User: The target is an XRE family transcriptional regulator from Pseudomonadota, possibly just one domain of it.

Target: MGEAMSDGKMVPPPEQVKATREAIQIVLGLKITAAQDWCAAALHTSRRSFQQWETGDRSMHPAFFELLKIKVALIEHT

Starting minibinder: SRLSRREREARQVLSFFAVFFENMGDPEFDEAAADIRAYLRGEPLSPAARRRIIRALRRLLRIYRELEEVGLPEDPDENAAIQRRIRQALAILQ

Folding the sequences together gives this model.
């Protein structure tokens, strides 16, 4: 189980990670692996780590997911 | 314990990060956590292991600095405390 942030943010379910990657994929017109690369770069991690979080093979720490959501939201709303 | 107060404090800080790193869900953090745990079990800290731990700490610091820029966690004392502990661990290792 990943450590939660004090503001109640929890390890995201894999489907939420995938949905967030799909959102940036649509906005930027990227193929799946390019969108996964974008997400990994935004989080200072590897495509492999991001793919494992998206499939549920590993749990994504909430700090990573909150940062991802903000970076995607900034692109969506600019 | 035969360890000085300074050594006990250093071990406590590193132990905190072994747990933190294990929760990141990322192989590079897993490897750094294993390095810390080997050291805490009494194995010498090789130069390569030291570099891996420092790199992991710097990655974590970058993540929390970026979260800080956008006001997360909502309690700013929480982010500040984590960054302070990261810098403390870096000071021990450098």
């Amino acid at each position: 189980m990943g450590e939660a942030m004090s503001d109640g943010k929890m390890v995201p379910p894999p489907e939420q990670v995938k949905a967030t990657r799909e959102a940036i994929q649509i906005v930027l017109g990227l193929k799946i692996t390019a969108a996964q690369d974008w997400c990994a770069a935004a989080l200072h991690t590897s495509r492999r780590s991001f793919q494992q979080w998206e499939t549920g093979d590993r749990s994504m720490h909430p700090a990573f997911f909150e940062l991802l959501k903000i970076k995607v939201a900034l692109i969506e709303h600019t | 314990s035969r360890l000085s107060r300074r050594e006990r404090e250093a071990r406590q800080v590193l132990s905190f990060f072994a747990v933190f790193f294990e929760n990141m869900g990322d192989p590079e953090f897993d490897e750094a956590a294993a390095d810390i745990r080997a050291y805490l079990r009494g194995e010498p800290l090789s130069p390569a292991a030291r570099r891996r731990i420092i790199r992991a700490l710097r990655r974590l610091l970058r993540i929390y600095r970026e979260l800080e820029e956008v006001g997360l966690p909502e309690d700013p004392d929480e982010n500040a405390a984590i960054q302070r502990r990261i810098r403390q661990a870096l000071a021990i290792l450098q």

How does this design sit on the target?

Model: The structures and outcomes here are all computed, not measured. The binder's third helix lies against target H44 and the helical stretch from A63 to K71. Binder M24 rests on target H61 and F64, the following loop hydrogen-bonds to target T45, S49 and W53, and binder D30 forms a salt bridge with target R58. The starting design is our first baseline.

User: Binder D26 hydrogen-bonds to target T45 and S49, and binder R62 rests on target H44. Would D26->Y with R62->Q leave it binding any differently?

Model: Yes, far more weakly, by prediction, so the baseline stays. No reliable pose emerges. A bulky tyrosine may be unable to replace a small carboxylate between two hydroxyls, though either mutation could be responsible.

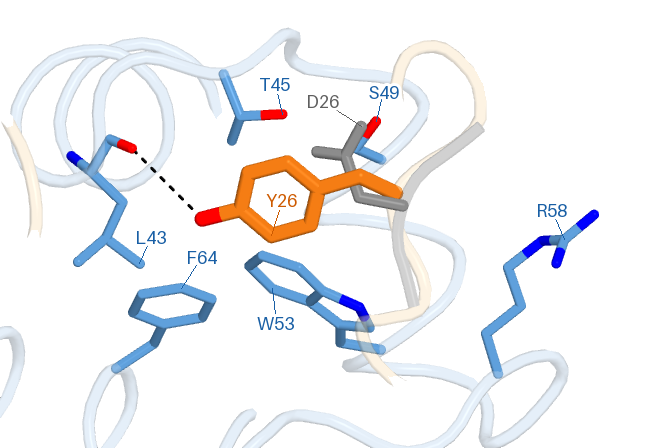
D26->Y near target T45 and S49, with the old side chain gray, the new one orange and target residues blue. Here and below, any dashes link polar atoms that lie close in one sampled model; some don't hold up in repeat predictions, and the text doesn't count them.

User: Binder Y64 touches target A63, and binder L67 touches target A63, E66 and L67. Do Y64->L and L67->W make the binder less effective?

Model: Yes, much less effective in the model, and both are dropped. The binder's placement becomes uncertain. Tryptophan may be too large to sit against the target helix.

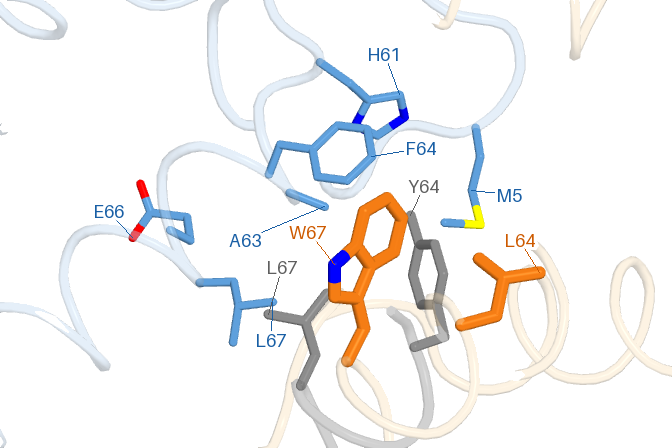
Y64->L and L67->W near target A63, E66 and L67.

User: Binder R62 lies on target H44, and binder E78 hydrogen-bonds to target S6. What do R62->T and E78->L do to affinity?

Model: They raise predicted affinity, and both enter the baseline. T62 still touches target H44, L78 trades the hydrogen bonds for packing on target S6 and D7, and binder P73 also reaches D7. Removing a negative charge near that aspartate may help, but neither mutation is tested alone.

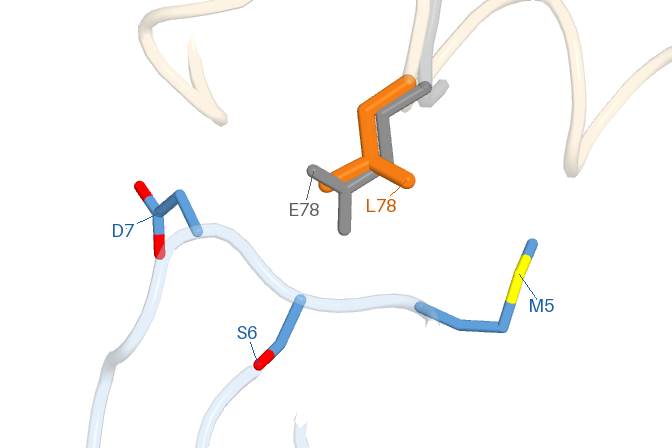
E78->L beside target M5, S6 and D7.

User: Binder E66 hydrogen-bonds to target H44, touches L67 and forms a salt bridge with K71. Binder P73 touches target D7. What would you expect from E66->S with P73->Y?

Model: Probably much weaker binding, so neither is kept. Y73 still meets target D7, and binder E74 pairs with target K9, but S66 retains only target L67. Serine, short and uncharged, seems unable to link H44 and K71.

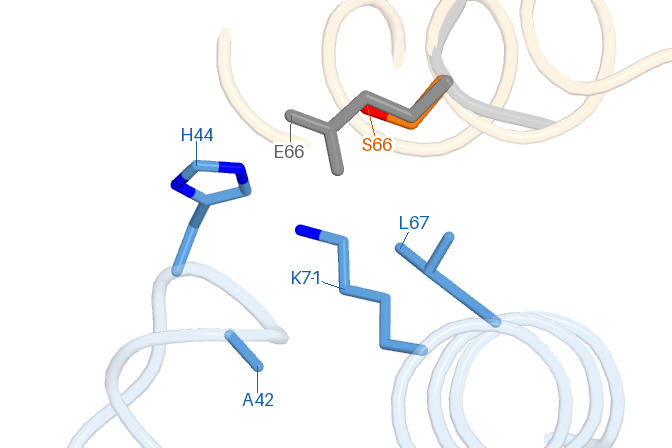
E66->S near target H44, L67 and K71.

User: Following Y64->S and E66->N, which replace the ring on target A63 and the link to target H44 and K71, how does the binder compare?

Model: It is predicted to bind far worse than the baseline, which stands. The model finds no dependable arrangement, perhaps because a nonpolar surface and a charge disappear together.

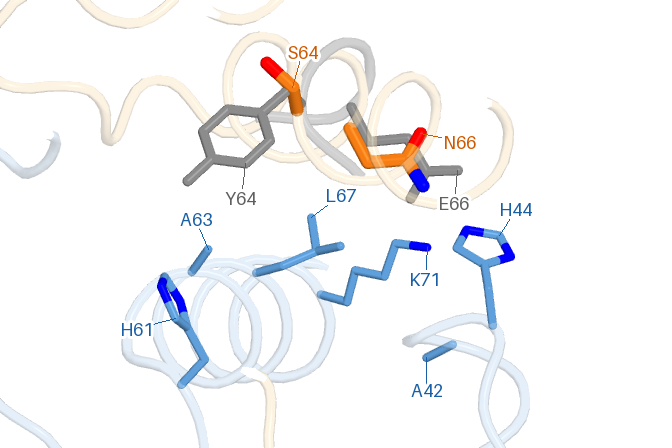
Y64->S and E66->N overlaid on the earlier design's pose, near target H44, A63 and K71.

User: Would E66->L with P73->Y change binding? Those binder residues again start on target H44, L67 and K71, and on D7.

Model: Yes, predicted binding is much weaker, and the pair is rejected. L66 keeps only target L67, and Y73 has no consistent partner. Binder I63 gains target A63, but binder D26 loses target S49 and T62 loses H44. Leucine cannot supply glutamate's polar bonds, although P73->Y clouds both this result and the serine one.

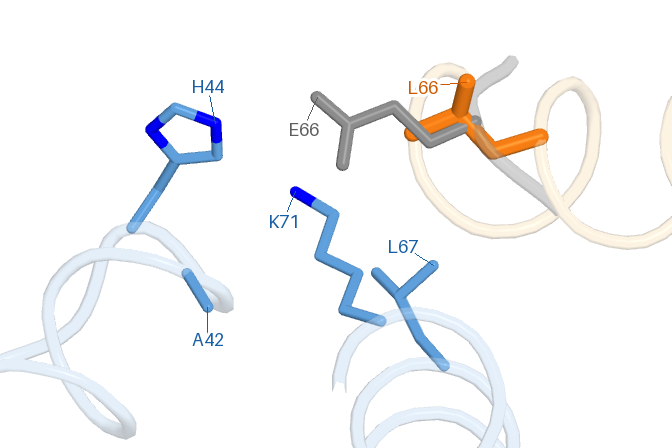
E66->L near target H44, L67 and K71.

User: Binder N23 now only grazes target G2 and H61, while binder M24 sits on target H61 and F64. Do N23->Q and M24->W reduce effectiveness?

Model: Yes, greatly, according to the prediction, so the baseline holds. Q23 brushes target H61, W24 adds target A63, and binder P27 and F29 gain contacts. However, binder Y64 and L67 lose A63, and D26 loses target S49. The indole may displace neighbouring contacts.

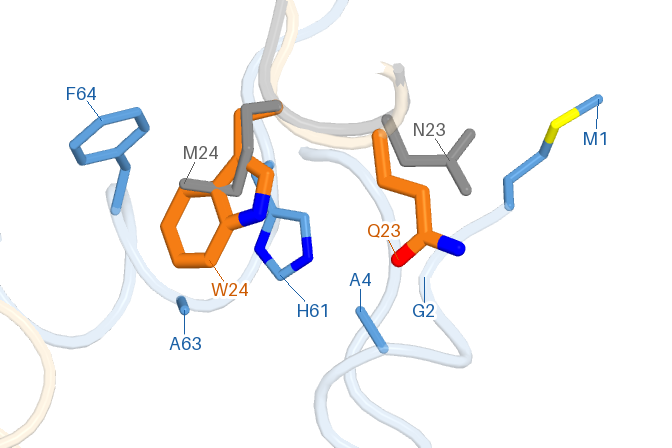
N23->Q and M24->W near target H61, A63 and F64.

User: Binder Y64 rests on target A63, and binder I82 skims target M5. What do Y64->H and I82->T do to affinity?

Model: They lower computed affinity sharply and are discarded. H64 hardly reaches A63, and T82 has no lasting contact. Despite gains elsewhere, binder L67, L72 and P73 lose target A63, I70 and D7 respectively. The smaller, more polar ring may support this face poorly.

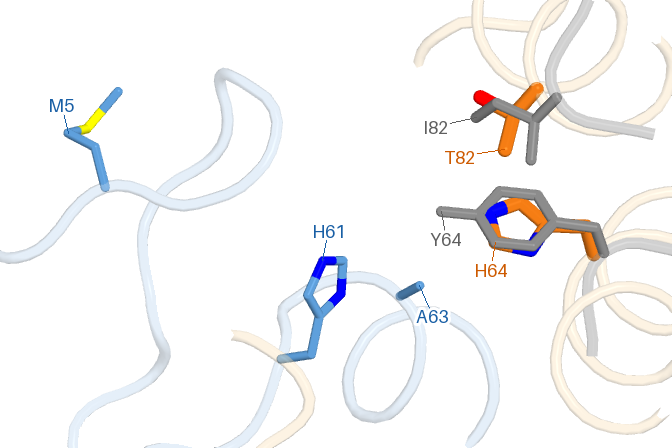
Y64->H and I82->T near target M5, H61 and A63.

User: Binder T62 touches target H44, and binder E74 is just within reach of target D7. What should T62->F with E74->H do?

Model: Probably weaken binding a great deal, so neither stays. F62 still meets H44 and H74 grazes target K9, but binder E66 stops packing against H44, and L72 and P73 lose their contacts. The ring may crowd E66.

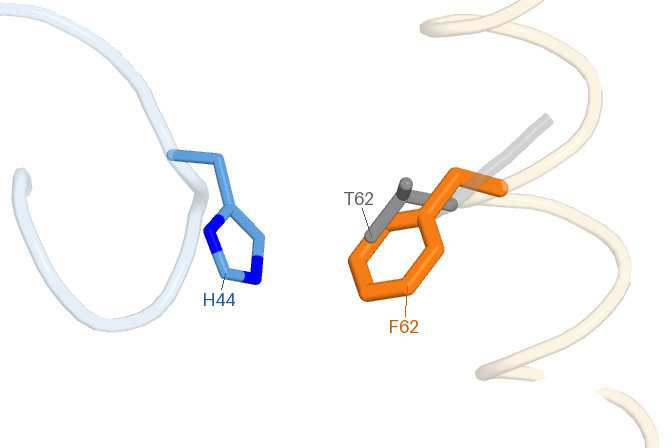
T62->F beside target H44.

User: Binder F16 contacts target M5, and D26 bonds to target T45 and S49. After F16->H and D26->Q, how does binding compare?

Model: It is modelled as far worse, with no trustworthy pose, and the baseline remains. Glutamine can hydrogen-bond, but it is longer than aspartate and neutral, which may matter here.

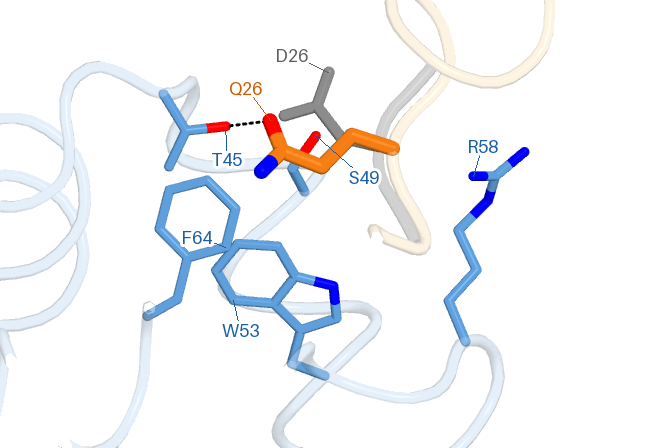
D26->Q near target T45, S49 and R58.

User: Would D26->E with Y64->T make a difference? The old residues meet target T45 and S49, and A63.

Model: Yes, binding is expected to be far weaker, so both are dropped. The complex cannot be placed with confidence. Keeping the charge does not rescue this pair: the extra length could spoil the hydrogen bonds, or losing the tyrosine could suffice.

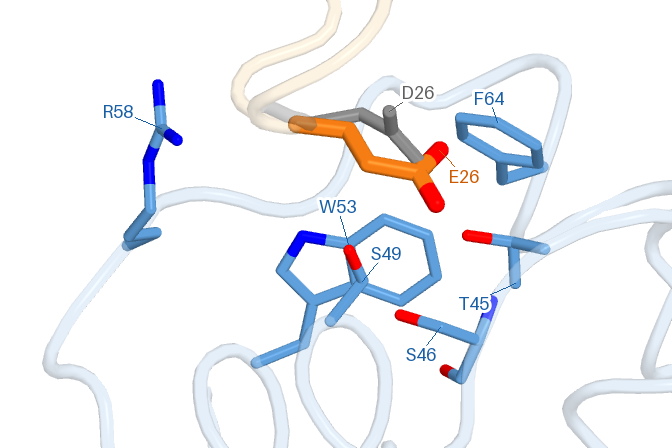
D26->E overlaid on the earlier design's pose, near target T45 and S49.

User: Do D26->P and E66->D, at the residues bonding to target T45 and S49 and to H44 and K71, make the binder less effective?

Model: Yes, far less by prediction, and neither is kept. The binding mode is unresolved. Proline has no side chain group for hydrogen bonding, and aspartate may be too short to reach both H44 and K71.

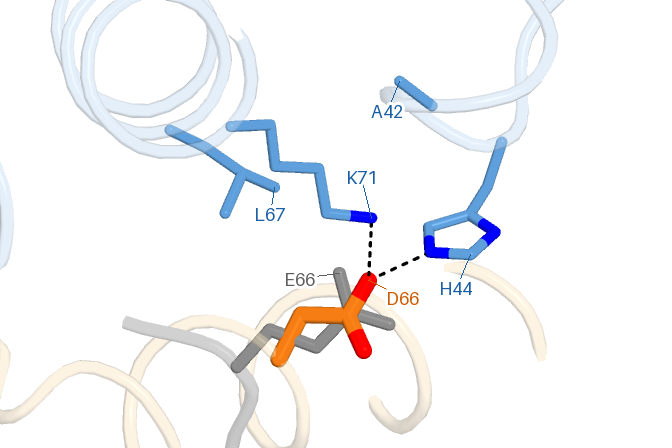
E66->D near target H44 and K71.

User: Binder L67 lies against target A63, E66 and L67, and binder L78 against target S6 and D7. What do L67->Y and L78->I do to affinity?

Model: Predicted affinity falls steeply, leaving the baseline unchanged. No convincing pose appears. As with tryptophan, a large ring at binder position 67 may not fit.

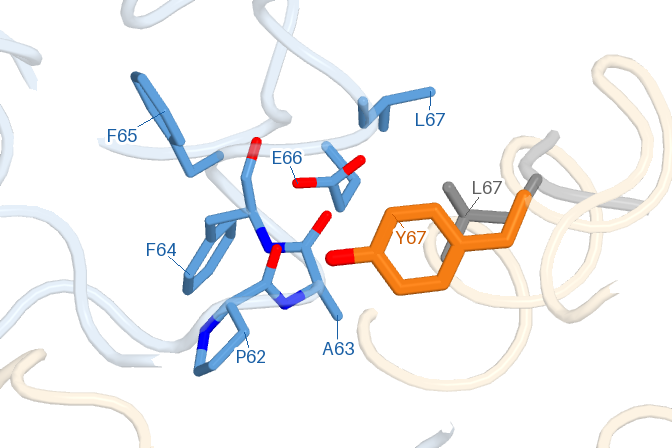
L67->Y overlaid on the earlier design's pose, near target A63, E66 and L67.

User: Binder E66 links target H44 and K71, and binder V70 touches target I70. What do you expect of E66->P with V70->A?

Model: Probably much weaker binding, so both are set aside. The model settles on no clear placement. Proline removes the carboxylate and may distort the third helix, while alanine offers less surface for packing.

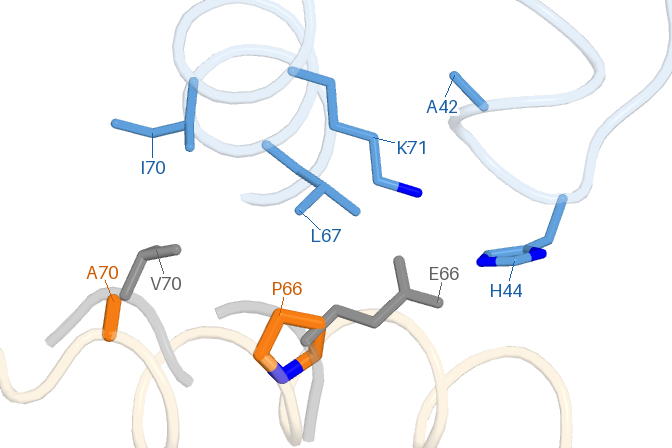
E66->P and V70->A overlaid on the earlier design's pose, near target H44, I70 and K71.

User: Binder N23 skims target G2 and H61, and binder L67 contacts target A63, E66 and L67. Following N23->R and L67->I, how does it compare?

Model: It is predicted to bind better and becomes the baseline. R23 only brushes target S6, S59 and H61, while I67 keeps leucine's partners and adds target I70. Binder I63 gains target A63 and binder E74 bonds through backbone to target E66, though binder L72 and P73 lose contacts. Isoleucine's branching may fit better, but its share is not isolated.

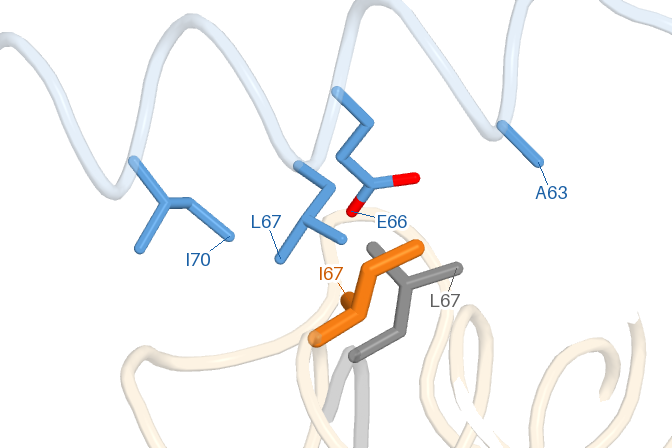
L67->I against target A63, E66, L67 and I70.

User: Binder G25 makes a backbone hydrogen bond to target W53. Binder E74 sits against target E66 and pairs with K69. Would G25->K with E74->Q alter binding?

Model: Yes, it is predicted to be far weaker, and the baseline stays. K25 keeps W53 and adds target R58 and S59, but brings a positive charge close to R58. Q74 escapes the like charge of target E66 yet loses the K69 salt bridge. Either cost could explain the drop.

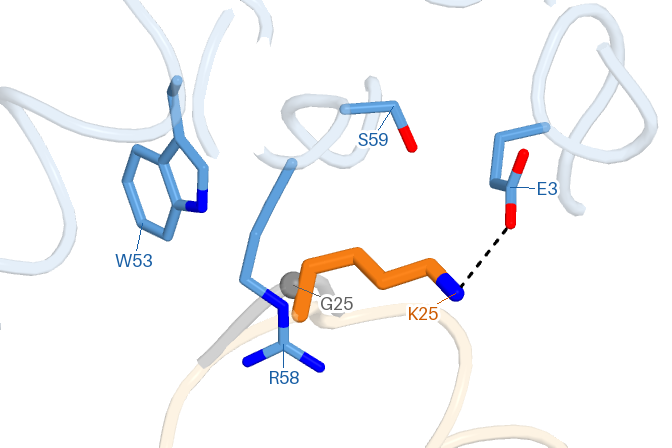
G25->K near target W53, R58 and S59.

User: Binder R59 hydrogen-bonds to the backbone of target H44, and binder V70 touches target I70 and L74. Do R59->Q and V70->L make it less effective?

Model: No, more effective in the prediction, and both carry forward. Q59 preserves the hydrogen bond, so that bond needs no charge. L70 shifts onto target K71, and binder I63 gains target L67. The helix may seat better, though the credit cannot be divided.

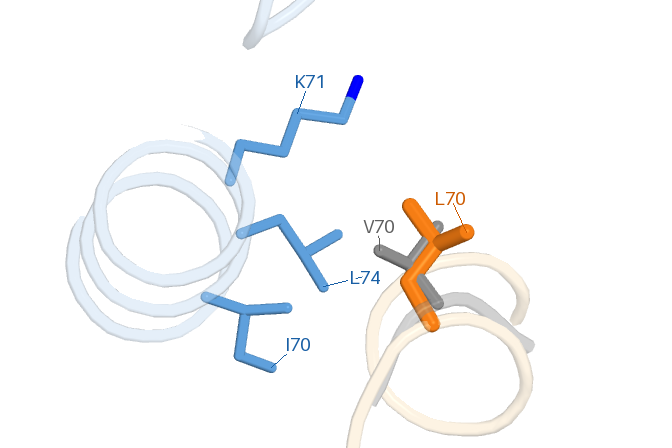
V70->L near target I70, K71 and L74.

User: Binder R23 grazes target S59 and H61, and binder D30 pairs with target R58. What do R23->E and D30->E do to affinity?

Model: Nothing meaningful: predicted affinity holds steady, and the baseline is retained. E30 keeps the salt bridge, while E23 touches target M5 and hydrogen-bonds to S6. The contacts do not explain why those additions bring no gain.

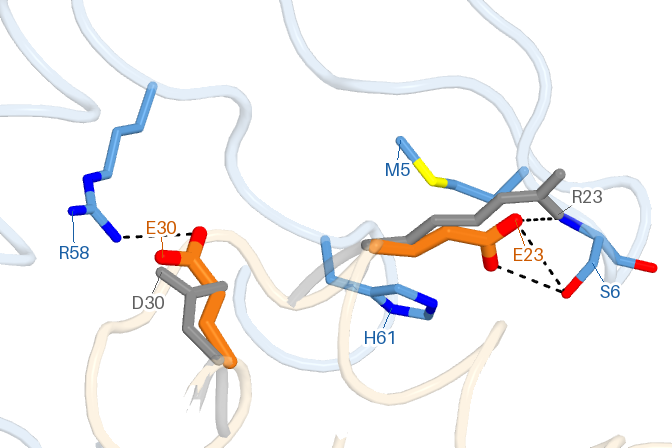
R23->E and D30->E near target M5, S6 and R58.

User: Binder G25 bonds to target W53, and D26 to target T45 and S49. What would you expect from G25->L with D26->W?

Model: Probably a large loss of binding, so neither is adopted. The pose is too uncertain to read. Two bulky side chains may keep this loop from approaching closely.

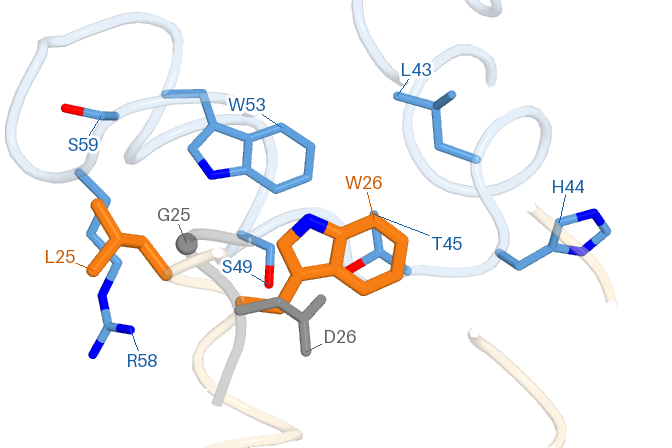
G25->L and D26->W near target T45, S49 and W53.

User: Which design is best overall, and what does this target want?

Model: The best carries N23->R, R59->Q, R62->T, L67->I, V70->L and E78->L. It has a confidently modelled interface and is predicted to bind far better than the start.

Final design: SRLSRREREARQVLSFFAVFFERMGDPEFDEAAADIRAYLRGEPLSPAARRRIIRALRQLLTIYREIEELGLPEDPDLNAAIQRRIRQALAILQ

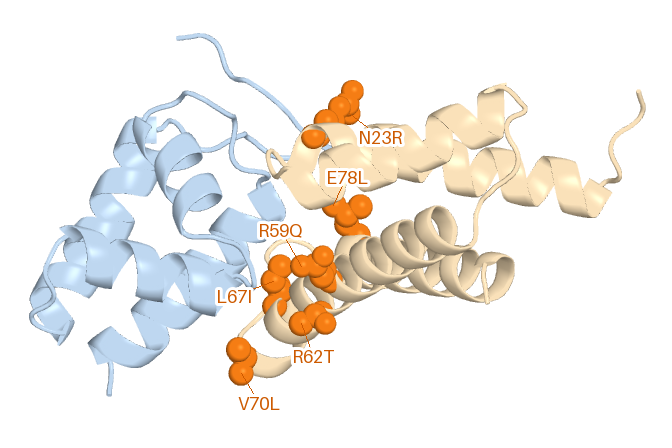
The whole final complex, with the target pale blue, the binder pale orange and side chains that differ from the start as orange spheres.

The predictions favor two acidic anchors on the binder: D26 for target T45 and S49, and E66 for target H44 and K71. They also favor G25 beside target W53, an acid at binder position 30 for target R58, and E74 near target K69.

For packing, they favor binder F20 and M24 at target H61, Y64 on target A63, and aliphatic I63, I67 and L70 along the target helix. Near target H44, small T62 and a hydrogen-bond donor at binder position 59 suit the site, while position 23 appears to accept either charge.

The predictions argue against replacing D26, E66 or Y64, and against bulky side chains at binder positions 24, 25, 62 and 67. Every round changes two residues, so these preferences remain inferences, firmest where a position fares poorly with several different partners.